User: The target is the HTH arsR-type domain-containing protein from Pseudomonadota. Structures and binding changes alike are computed, not measured: each change reflects how a structure prediction model scores that variant's interface.
Target sequence, numbered sequentially: MLESDVQPLSAGQVEDVAEVFRLLGEPNRLRIVLACLDGAHEVGEIVERLGLSQSLTSHHLRLLRTARILRAERRGRHVAYALDDDHVRDVVANMVAHLTEAHDHHGHSHPPHDGDLDQSEGAER
Starting nanobody, also numbered sequentially: EVQLVESGGGLVQAGGSLRLSCVASGISISSSMNAWYRQPPGNERDWVATIFLGITDYADSVKGRFTVSRDNAKNTLYLQMNSLEPEDTATYYCWDVSKNIWGQGTLVTVSS

Here is the predicted structure of the unmutated complex.
Amino acid sequence: MLESDVQPLSAGQVEDVAEVFRLLGEPNRLRIVLACLDGAHEVGEIVERLGLSQSLTSHHLRLLRTARILRAERRGRHVAYALDDDHVRDVVANMVAHLTEAHDHHGHSHPPHDGDLDQSEGAER
Amino acid sequence: EVQLVESGGGLVQAGGSLRLSCVASGISISSSMNAWYRQPPGNERDWVATIFLGITDYADSVKGRFTVSRDNAKNTLYLQMNSLEPEDTATYYCWDVSKNIWGQGTLVTVSS
């Protein structure tokens, strides 16, 4: 249960929150958000780190900025993107921790296989 | 059936104005992130404007001339285009971002 002064959300407010989660649920947008957990990054840094095209990265960054998931920070002639606030960061970071903690509770582990990552699409993972 | 239908395009002289409409059916746009994109002849589709929860954002090329808005009672997204220039000539599309639904487009031609 949330802090005691939180009022029930209206049906419209529930849909607003749901839309934010739907926006985060697109894998490329989520990868961009995860890349910004450690600080502000320019588009070129995000492109290089994630291997997405510049146009696709810029597309998602505009959507994330409009949703106030990320904010733009001016750095001279360049723009960097960071998480909009601690609430957004905490939601994302806590979900990641939840998933990794659940894997660790069992005390069982497997070594990484085959540099998996990435590879084929749909046929793997 | 869910669809978005744009209208309001046409031929206009440079310096003129047009208002595009995008009527949604089968979904409510009141809580959606929506956007306008345009495709100039022979070119890729370019971002124009985005709106979510009253927050708007615009491409630099249209700031101050274009305004995106929404009428939730009519389930309609609008793009008001003022001070039109020949380089604004394009097919304009509306988009519901999270549902990935595009309209069919409406052609705007700005003559010099």
Take the starting nanobody as the parent sequence. Does the double mutant F52P, L53P improve complementarity at the interface with the target?

Reply: No, binding is predicted to worsen, and by a large margin. Both residues sit in CDR2. In the parent sequence, Phe52 lies against the target's Glu19, Val20 and Ala67, while Leu53 covers Asp16. With two prolines there, the model finds no placement it trusts, so there are no new contacts to read. Proline is small and rigid, and probably cannot replace what the larger side chains cover. The parent sequence stays.

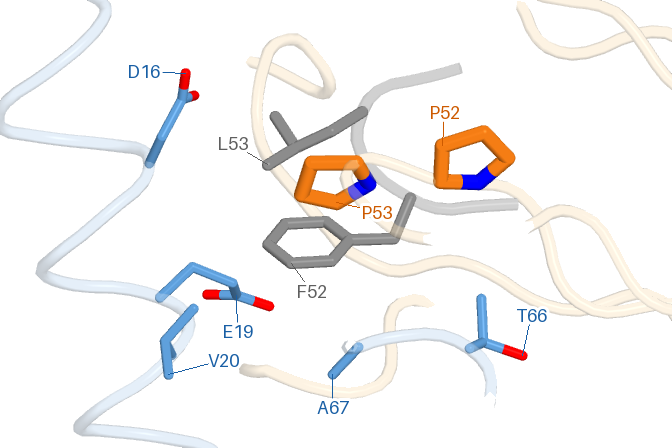
Close-up of F52P and L53P, the variant laid onto the earlier pose, with old side chains gray, new ones orange, and target residues Asp16, Glu19, Val20, Thr66 and Ala67 blue. Dashes in these pictures mark polar contacts in a single prediction; the discussion ignores those that don't recur across predictions.

User: Does S98L, in CDR3, make this binder a weaker binder of the target?

Reply: Yes, much weaker, by prediction. Ser98 hydrogen-bonds to the target's Glu19 and rests on Arg22. Leucine cannot make that hydrogen bond through its side chain, which may contribute, but the predicted complex is too uncertain to show what Leu98 does instead. The parent sequence is unchanged.

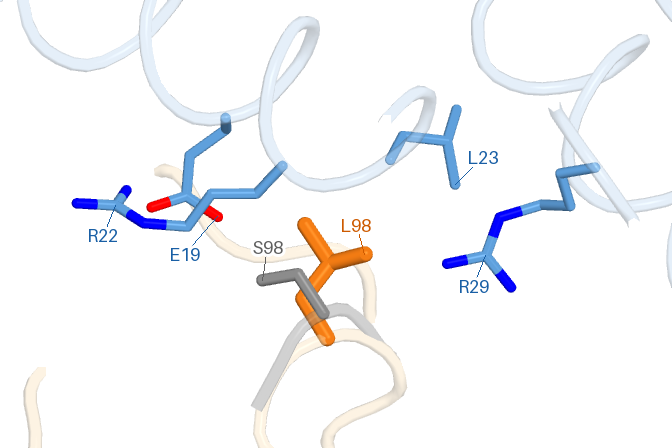
Close-up of S98L, with target residues Glu19, Arg22, Leu23 and Arg29.

User: Up, down, or flat: how does the F52P, K99R double mutant affect binding?

Reply: Down, and steeply, in the prediction. Phe52 again gives up its place against Glu19, Val20 and Ala67. Lys99, in CDR3, sits near the target's Arg22, a pairing of like charges that arginine would not relieve. The model again reaches no reliable pose. F52P is present in both failed proline mutants, which makes it a suspect, but neither mutant tests it alone. The parent sequence stays.

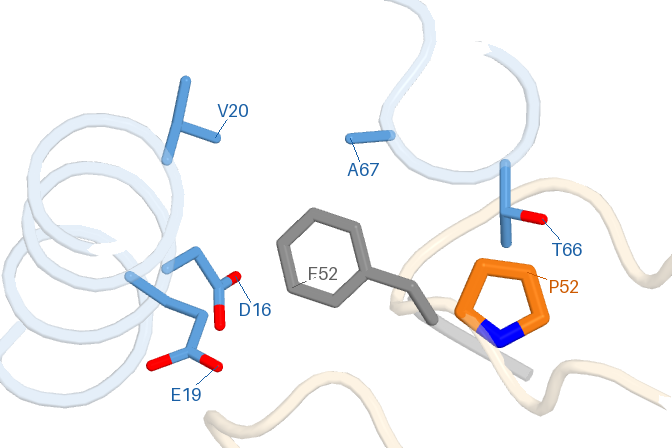
Close-up of F52P, the variant laid onto the earlier pose, with target residues Asp16, Glu19, Val20, Thr66 and Ala67.

User: If you tried S32K in CDR1 together with I55N in CDR2, what outcome for binding would you anticipate?

Reply: An improvement, according to the prediction. Ser32 has only a marginal contact with the target's Glu19; Lys32 forms a salt bridge with it, though it also comes near Arg22. Ile55 lies on Arg68; Asn55 hydrogen-bonds to Arg68 and to the backbone of Thr66, and touches both residues. Polar and charged side chains plausibly suit this charged surface better, but the two mutations are not separated. Both carry forward into the new parent sequence.

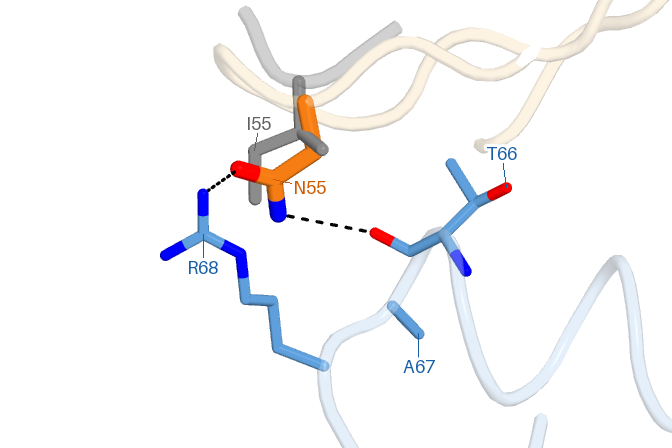
Close-up of I55N, with target residues Thr66, Ala67 and Arg68.

User: After D57I, also in CDR2, how well does this binder bind?

Reply: Probably about as well as before. Asp57 makes a salt bridge with the target's Arg65. Ile57 cannot, but it lies against Arg62 and Arg65 instead. Contact with the carbon-rich parts of those arginines may make up for the lost charge pairing. With no predicted gain, D57I is not carried forward.

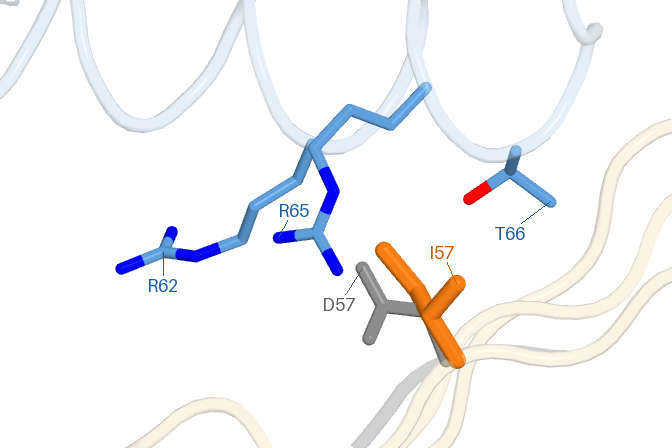
Close-up of D57I, with target residues Arg62, Arg65 and Thr66.

User: S98L comes up again, now with S31G in CDR1 and on the parent sequence carrying Lys32 and Asn55. Does the pair improve complementarity at the interface?

Reply: Yes, binding is predicted to improve. Ser31 touches the target's Glu15 and Asp16 and hydrogen-bonds to Asp16; Gly31 keeps only slight contact. Ser98 gives up its hydrogen bond to Glu19, while Leu98 covers Glu19, Arg22 and Leu23. Lys32 also gains a salt bridge with Glu15. The larger apolar side chain at 98 may help by meeting Leu23. Yet S98L alone fared far worse on the starting sequence, so its value seems to depend on its surroundings, and S31G may share the credit. Both mutations carry forward.

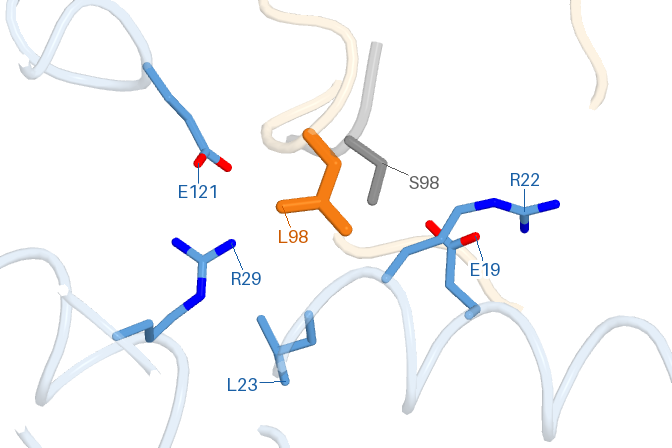
Close-up of S98L, with target residues Glu19, Arg22, Leu23, Arg29 and Glu121.

User: Does the CDR2 double mutant T50V, L53I make this a weaker binder of the target?

Reply: Yes, weaker, by prediction. The direct contacts hardly change: Thr50 touches the target's Thr66 and Val50 adds Arg62, while residue 53 covers Asp16 either way. Elsewhere, Lys32 loses its salt bridge with Glu19, and the backbone of Met33 gains a hydrogen bond to that residue. The lost charge pairing may matter, but the contacts don't say which mutation is responsible. The parent sequence stays.

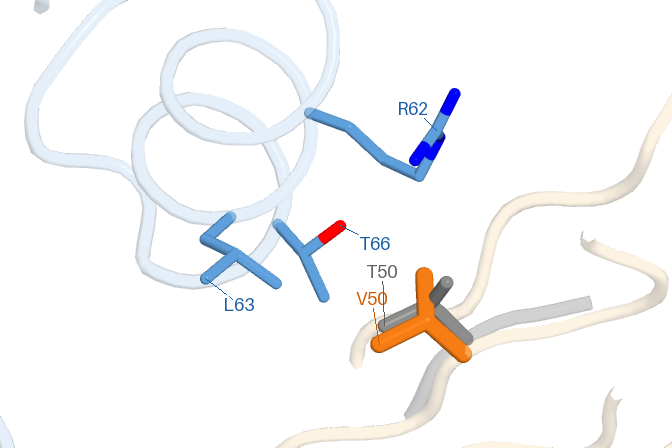
Close-up of T50V, with target residues Arg62, Leu63 and Thr66.

User: Up, down, or flat: how does the F52W, D57P mutant affect binding?

Reply: Down, by a wide margin, in the prediction. Phe52 sits against the target's Glu19, Val20 and Ala67, and Asp57 holds its salt bridge with Arg65. Proline has no charge to keep that bridge, and tryptophan is bulkier than phenylalanine. The model has no trustworthy pose for the result, so the blame cannot be divided here. The parent sequence stays.

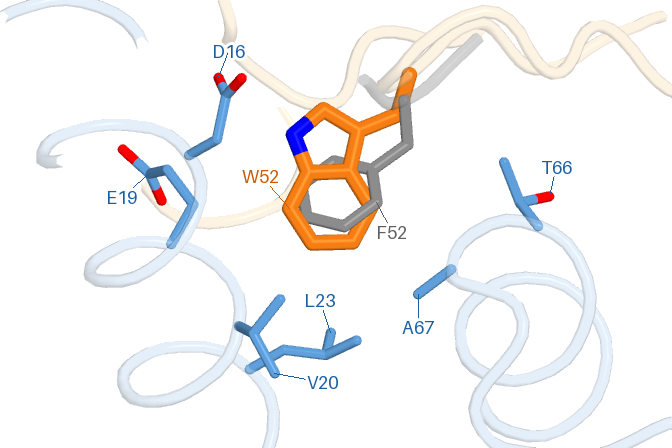
Close-up of F52W, with target residues Asp16, Glu19, Val20, Leu23, Thr66 and Ala67.

User: If you tried F52W by itself, what outcome for binding would you anticipate?

Reply: A decline, again predicted to be large. Asp57 is intact this time, so the tryptophan alone is enough to cause the predicted loss. Once more the placement is too uncertain to read contacts from. Trp52 is aromatic like Phe52, so aromaticity is not sufficient; the extra bulk may simply not fit beside Glu19, Val20 and Ala67. The parent sequence keeps Phe52.

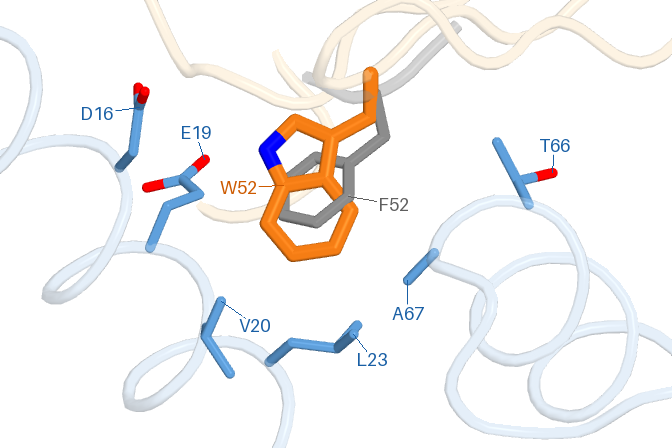
Close-up of F52W, with target residues Asp16, Glu19, Val20, Leu23, Thr66 and Ala67.

User: After F52N and L53I together, how well does this binder bind?

Reply: Probably much less well than before. Asn52 is smaller and polar where Phe52 offers a broad apolar surface to Val20 and Ala67, which may explain the loss. Leu53, which covers the target's Asp16, changes only to a similar apolar residue, though its part is not isolated. No dependable pose emerges, and the parent sequence stands.

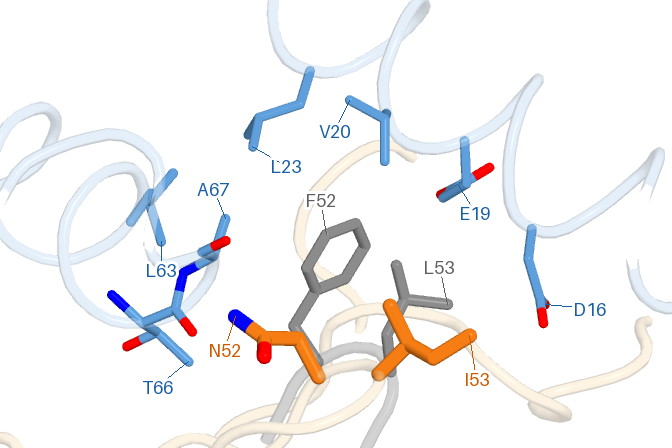
Close-up of F52N and L53I, the variant laid onto the earlier pose, with target residues Asp16, Glu19, Val20, Leu23, Leu63, Thr66 and Ala67.

User: Does the D57L, L98I double mutant improve complementarity at the interface?

Reply: No, binding is predicted to be essentially unchanged. Leu57 trades the salt bridge with the target's Arg65 for contact with Arg62 and Arg65, much as Ile57 did. Ile98 still covers Arg22 and Leu23 but no longer Glu19. Lys32 loses its salt bridge with Glu19, while Thr50 gains a hydrogen bond to Thr66. These apolar swaps may roughly balance out. Neither is carried forward.

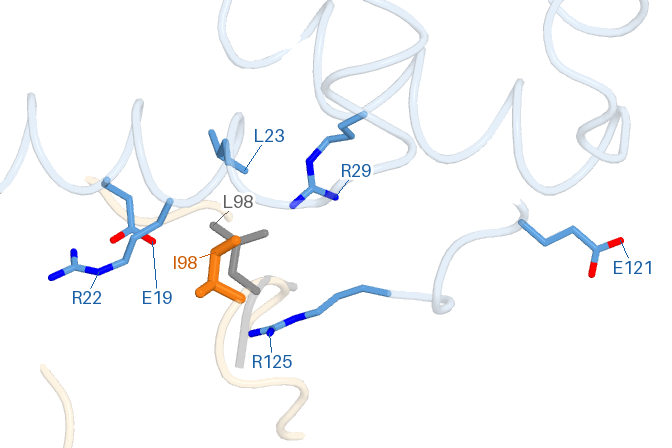
Close-up of L98I, with target residues Glu19, Arg22, Leu23, Arg29, Glu121 and Arg125.

User: Does N55S in CDR2, with N100K in CDR3, make this a weaker binder?

Reply: Yes, far weaker, by prediction. Ser55 still rests on the target's Arg68 as Asn55 does, and residue 100 has no lasting target contact before or after. The visible losses are elsewhere: Lys32 drops its salt bridge with Glu15, and Trp95 leaves His59. Losing that charge pairing may hurt, but the contacts only partly account for so large a predicted drop. The parent sequence stays.

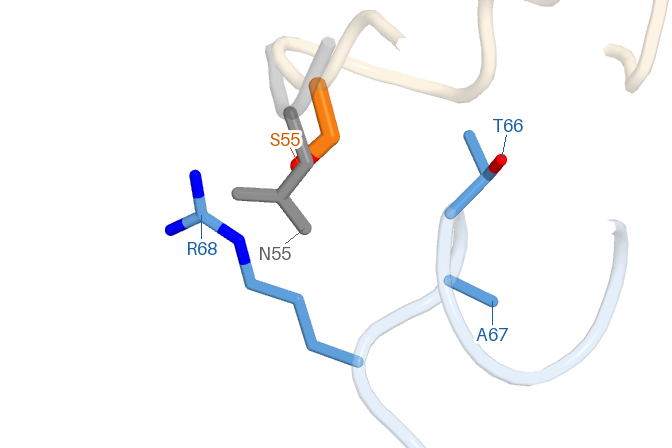
Close-up of N55S, with target residues Thr66, Ala67 and Arg68.

User: Up, down, or flat: how does K99R alone affect binding?

Reply: Up, in the prediction. Lys99 has no steady target contact in this parent sequence. Arg99 forms a salt bridge with the target's Glu19 and lies against Arg22, despite the like charge. Lys32 loses its own bridge to Glu19 but keeps the one to Glu15. Arginine's larger charged group may let it reach Glu19 where lysine does not. The earlier failure of F52P with K99R now looks more like the proline's doing, though the background differed. K99R carries forward.

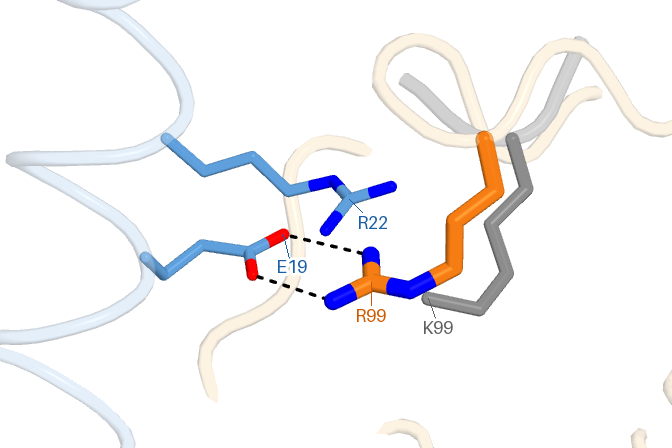
Close-up of K99R, with target residues Glu19 and Arg22.

User: If you tried N55D with L98T, what outcome for binding would you anticipate?

Reply: A decline, predicted to be large. Asp55 gains a salt bridge with the target's Arg68 but loses Asn55's hydrogen bond to the backbone of Thr66. Thr98 still touches Glu19, Arg22 and Leu23, and adds a hydrogen bond to Glu19. On contacts alone the mutant looks reasonable, so they don't explain the result. The parent sequence stays.

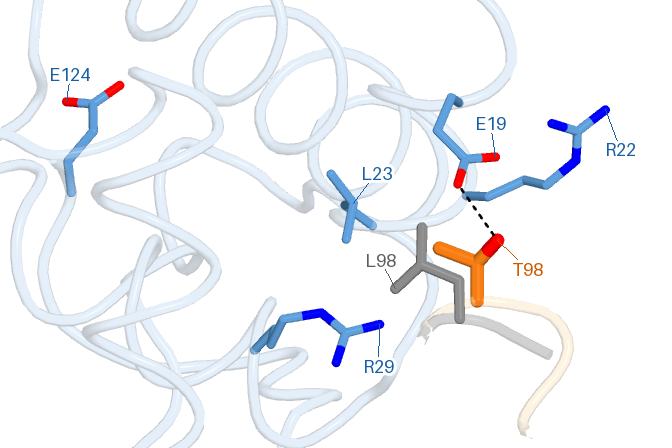
Close-up of L98T, with target residues Glu19, Arg22, Leu23, Arg29 and Glu124.

User: After L53S in CDR2 and L98S in CDR3, how well does this binder bind?

Reply: Probably far less well than before. Ser53 swaps apolar cover of the target's Asp16 for a hydrogen bond to it. Ser98 regains a hydrogen bond to Glu19 and stays on Arg22, but leaves Leu23. Replacing two apolar side chains with small polar ones probably costs more buried surface than the hydrogen bonds repay, though the mutations are not separated. Neither is kept.

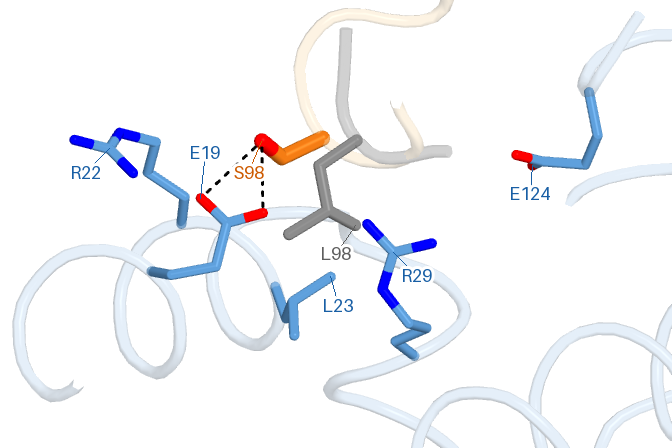
Close-up of L98S, with target residues Glu19, Arg22, Leu23, Arg29 and Glu124.

User: Does S30G in CDR1, paired with I51V in CDR2, improve complementarity at the interface?

Reply: No, binding is predicted to stay about the same. Residue 30 only grazes the target's Asp16 and residue 51 only grazes Thr66, before and after. Asp57 picks up contacts with Thr66 and Arg68, while Asn55 loses its packing against Thr66. Small trims at the interface's edge probably have little to disturb. The parent sequence stays.

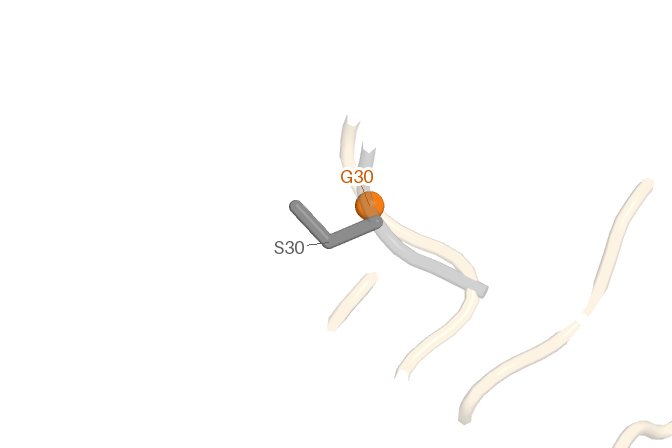
Close-up of S30G, where no target residue is close enough to be drawn.

User: Does the CDR2 double mutant T50R, L53T make this a weaker binder?

Reply: Yes, much weaker, by prediction. Arg50 still touches the target's Thr66 and hydrogen-bonds to the backbone of Ala67. Thr53 makes hydrogen bonds to Glu15 and Asp16. Even so, the whole binder shifts, and Met33 leaves Leu23 and Leu63. A large charged residue in place of small Thr50 may force that shift, though L53T cannot be ruled out. The new hydrogen bonds don't rescue the prediction, and the parent sequence stays.

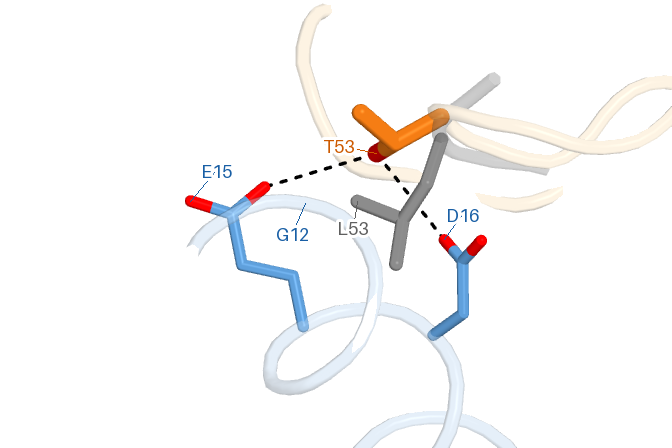
Close-up of L53T, the old binder laid onto the new pose, with target residues Gly12, Glu15 and Asp16.

User: Up, down, or flat: how does F52I affect binding?

Reply: Down, in the prediction, though less drastically than with F52W. Ile52 touches the target's Leu63, Thr66 and Ala67 but leaves Glu19 and Val20. The pose shifts, and Arg99 loses its salt bridge with Glu19 while Lys32 gains one with Asp16. Isoleucine is apolar but smaller than phenylalanine, so it probably fills the site less well. Phe52 stays.

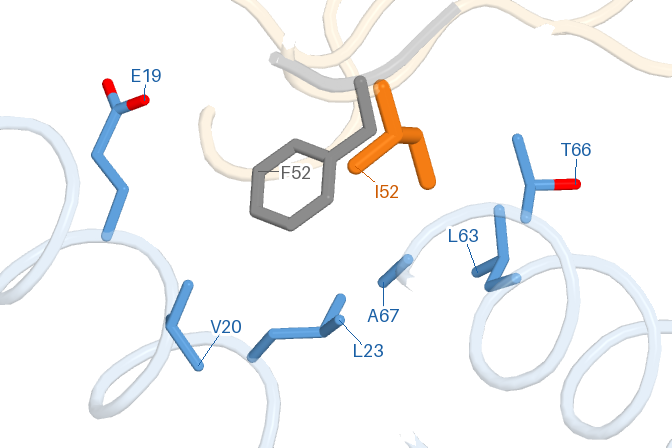
Close-up of F52I, with target residues Glu19, Val20, Leu23, Leu63, Thr66 and Ala67.

User: If you tried T56S in CDR2 with R99H in CDR3, what outcome for binding would you anticipate?

Reply: A decline, by prediction. Thr56 only brushes the target's Arg68, and Ser56 has no steady contact. Arg99 has more to lose: its salt bridge with Glu19 and its contact with Arg22 shrink to a slight touch from His99. Histidine is smaller and less reliably charged, which makes R99H the likelier cause, though it isn't tested alone. The parent sequence stays.

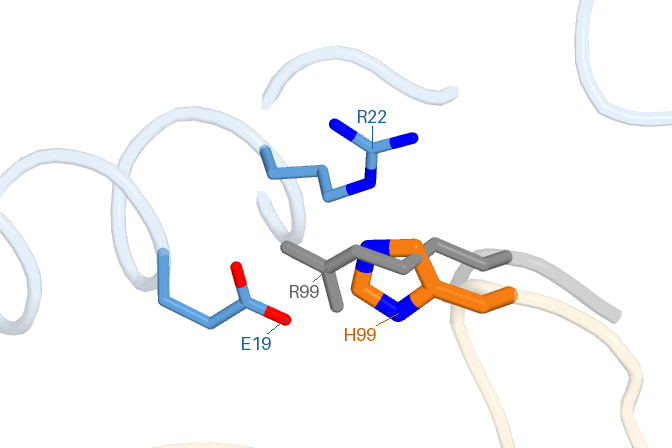
Close-up of R99H, with target residues Glu19 and Arg22.

User: Which sequence is the best overall?

Reply: The parent sequence that gained K99R. It carries S31G, S32K, I55N, S98L and K99R, and is predicted to bind far better than the starting nanobody.
Best design: EVQLVESGGGLVQAGGSLRLSCVASGISISGKMNAWYRQPPGNERDWVATIFLGNTDYADSVKGRFTVSRDNAKNTLYLQMNSLEPEDTATYYCWDVLRNIWGQGTLVTVSS

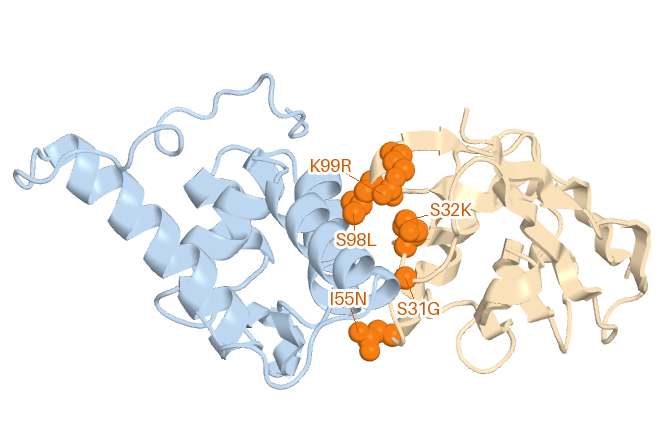
The whole final complex, target pale blue and binder pale orange, with the side chains that differ from the start as orange spheres.

User: So what does this target want from a binder?

Reply: The predictions favor an apolar center with matched charges around it. Phe52 is the clearest anchor, against Val20, Ala67 and Glu19. Tryptophan and isoleucine each lower predicted binding on their own, and every mutant containing proline or asparagine there does too. Keep phenylalanine.

At the acidic patch of Glu15, Asp16 and Glu19, the predictions favor positive charge: Lys32 and Arg99. Histidine at 99 is a poor substitute in the one mutant that has it. Nearby, position 98 favors leucine in the final setting, where it covers Leu23. Isoleucine seems tolerated, while mutants with serine or threonine there do much worse, always with a second mutation present. Leucine's own failure on the starting sequence warns that this preference depends on context.

Along Arg62, Arg65 and Arg68, Asn55 is favored for its hydrogen bonds, although its gain came together with Lys32, and serine and aspartate were tried only alongside other mutations. Asp57 pairs with Arg65, but isoleucine or leucine seems to serve about as well.

Keep Thr50 and Leu53: every mutant that changes either is predicted to be worse, though none isolates one of them. Positions 30 and 51 tolerate small trims. Above all, avoid replacing Phe52, and don't count on a new hydrogen bond or salt bridge to repay lost apolar contact.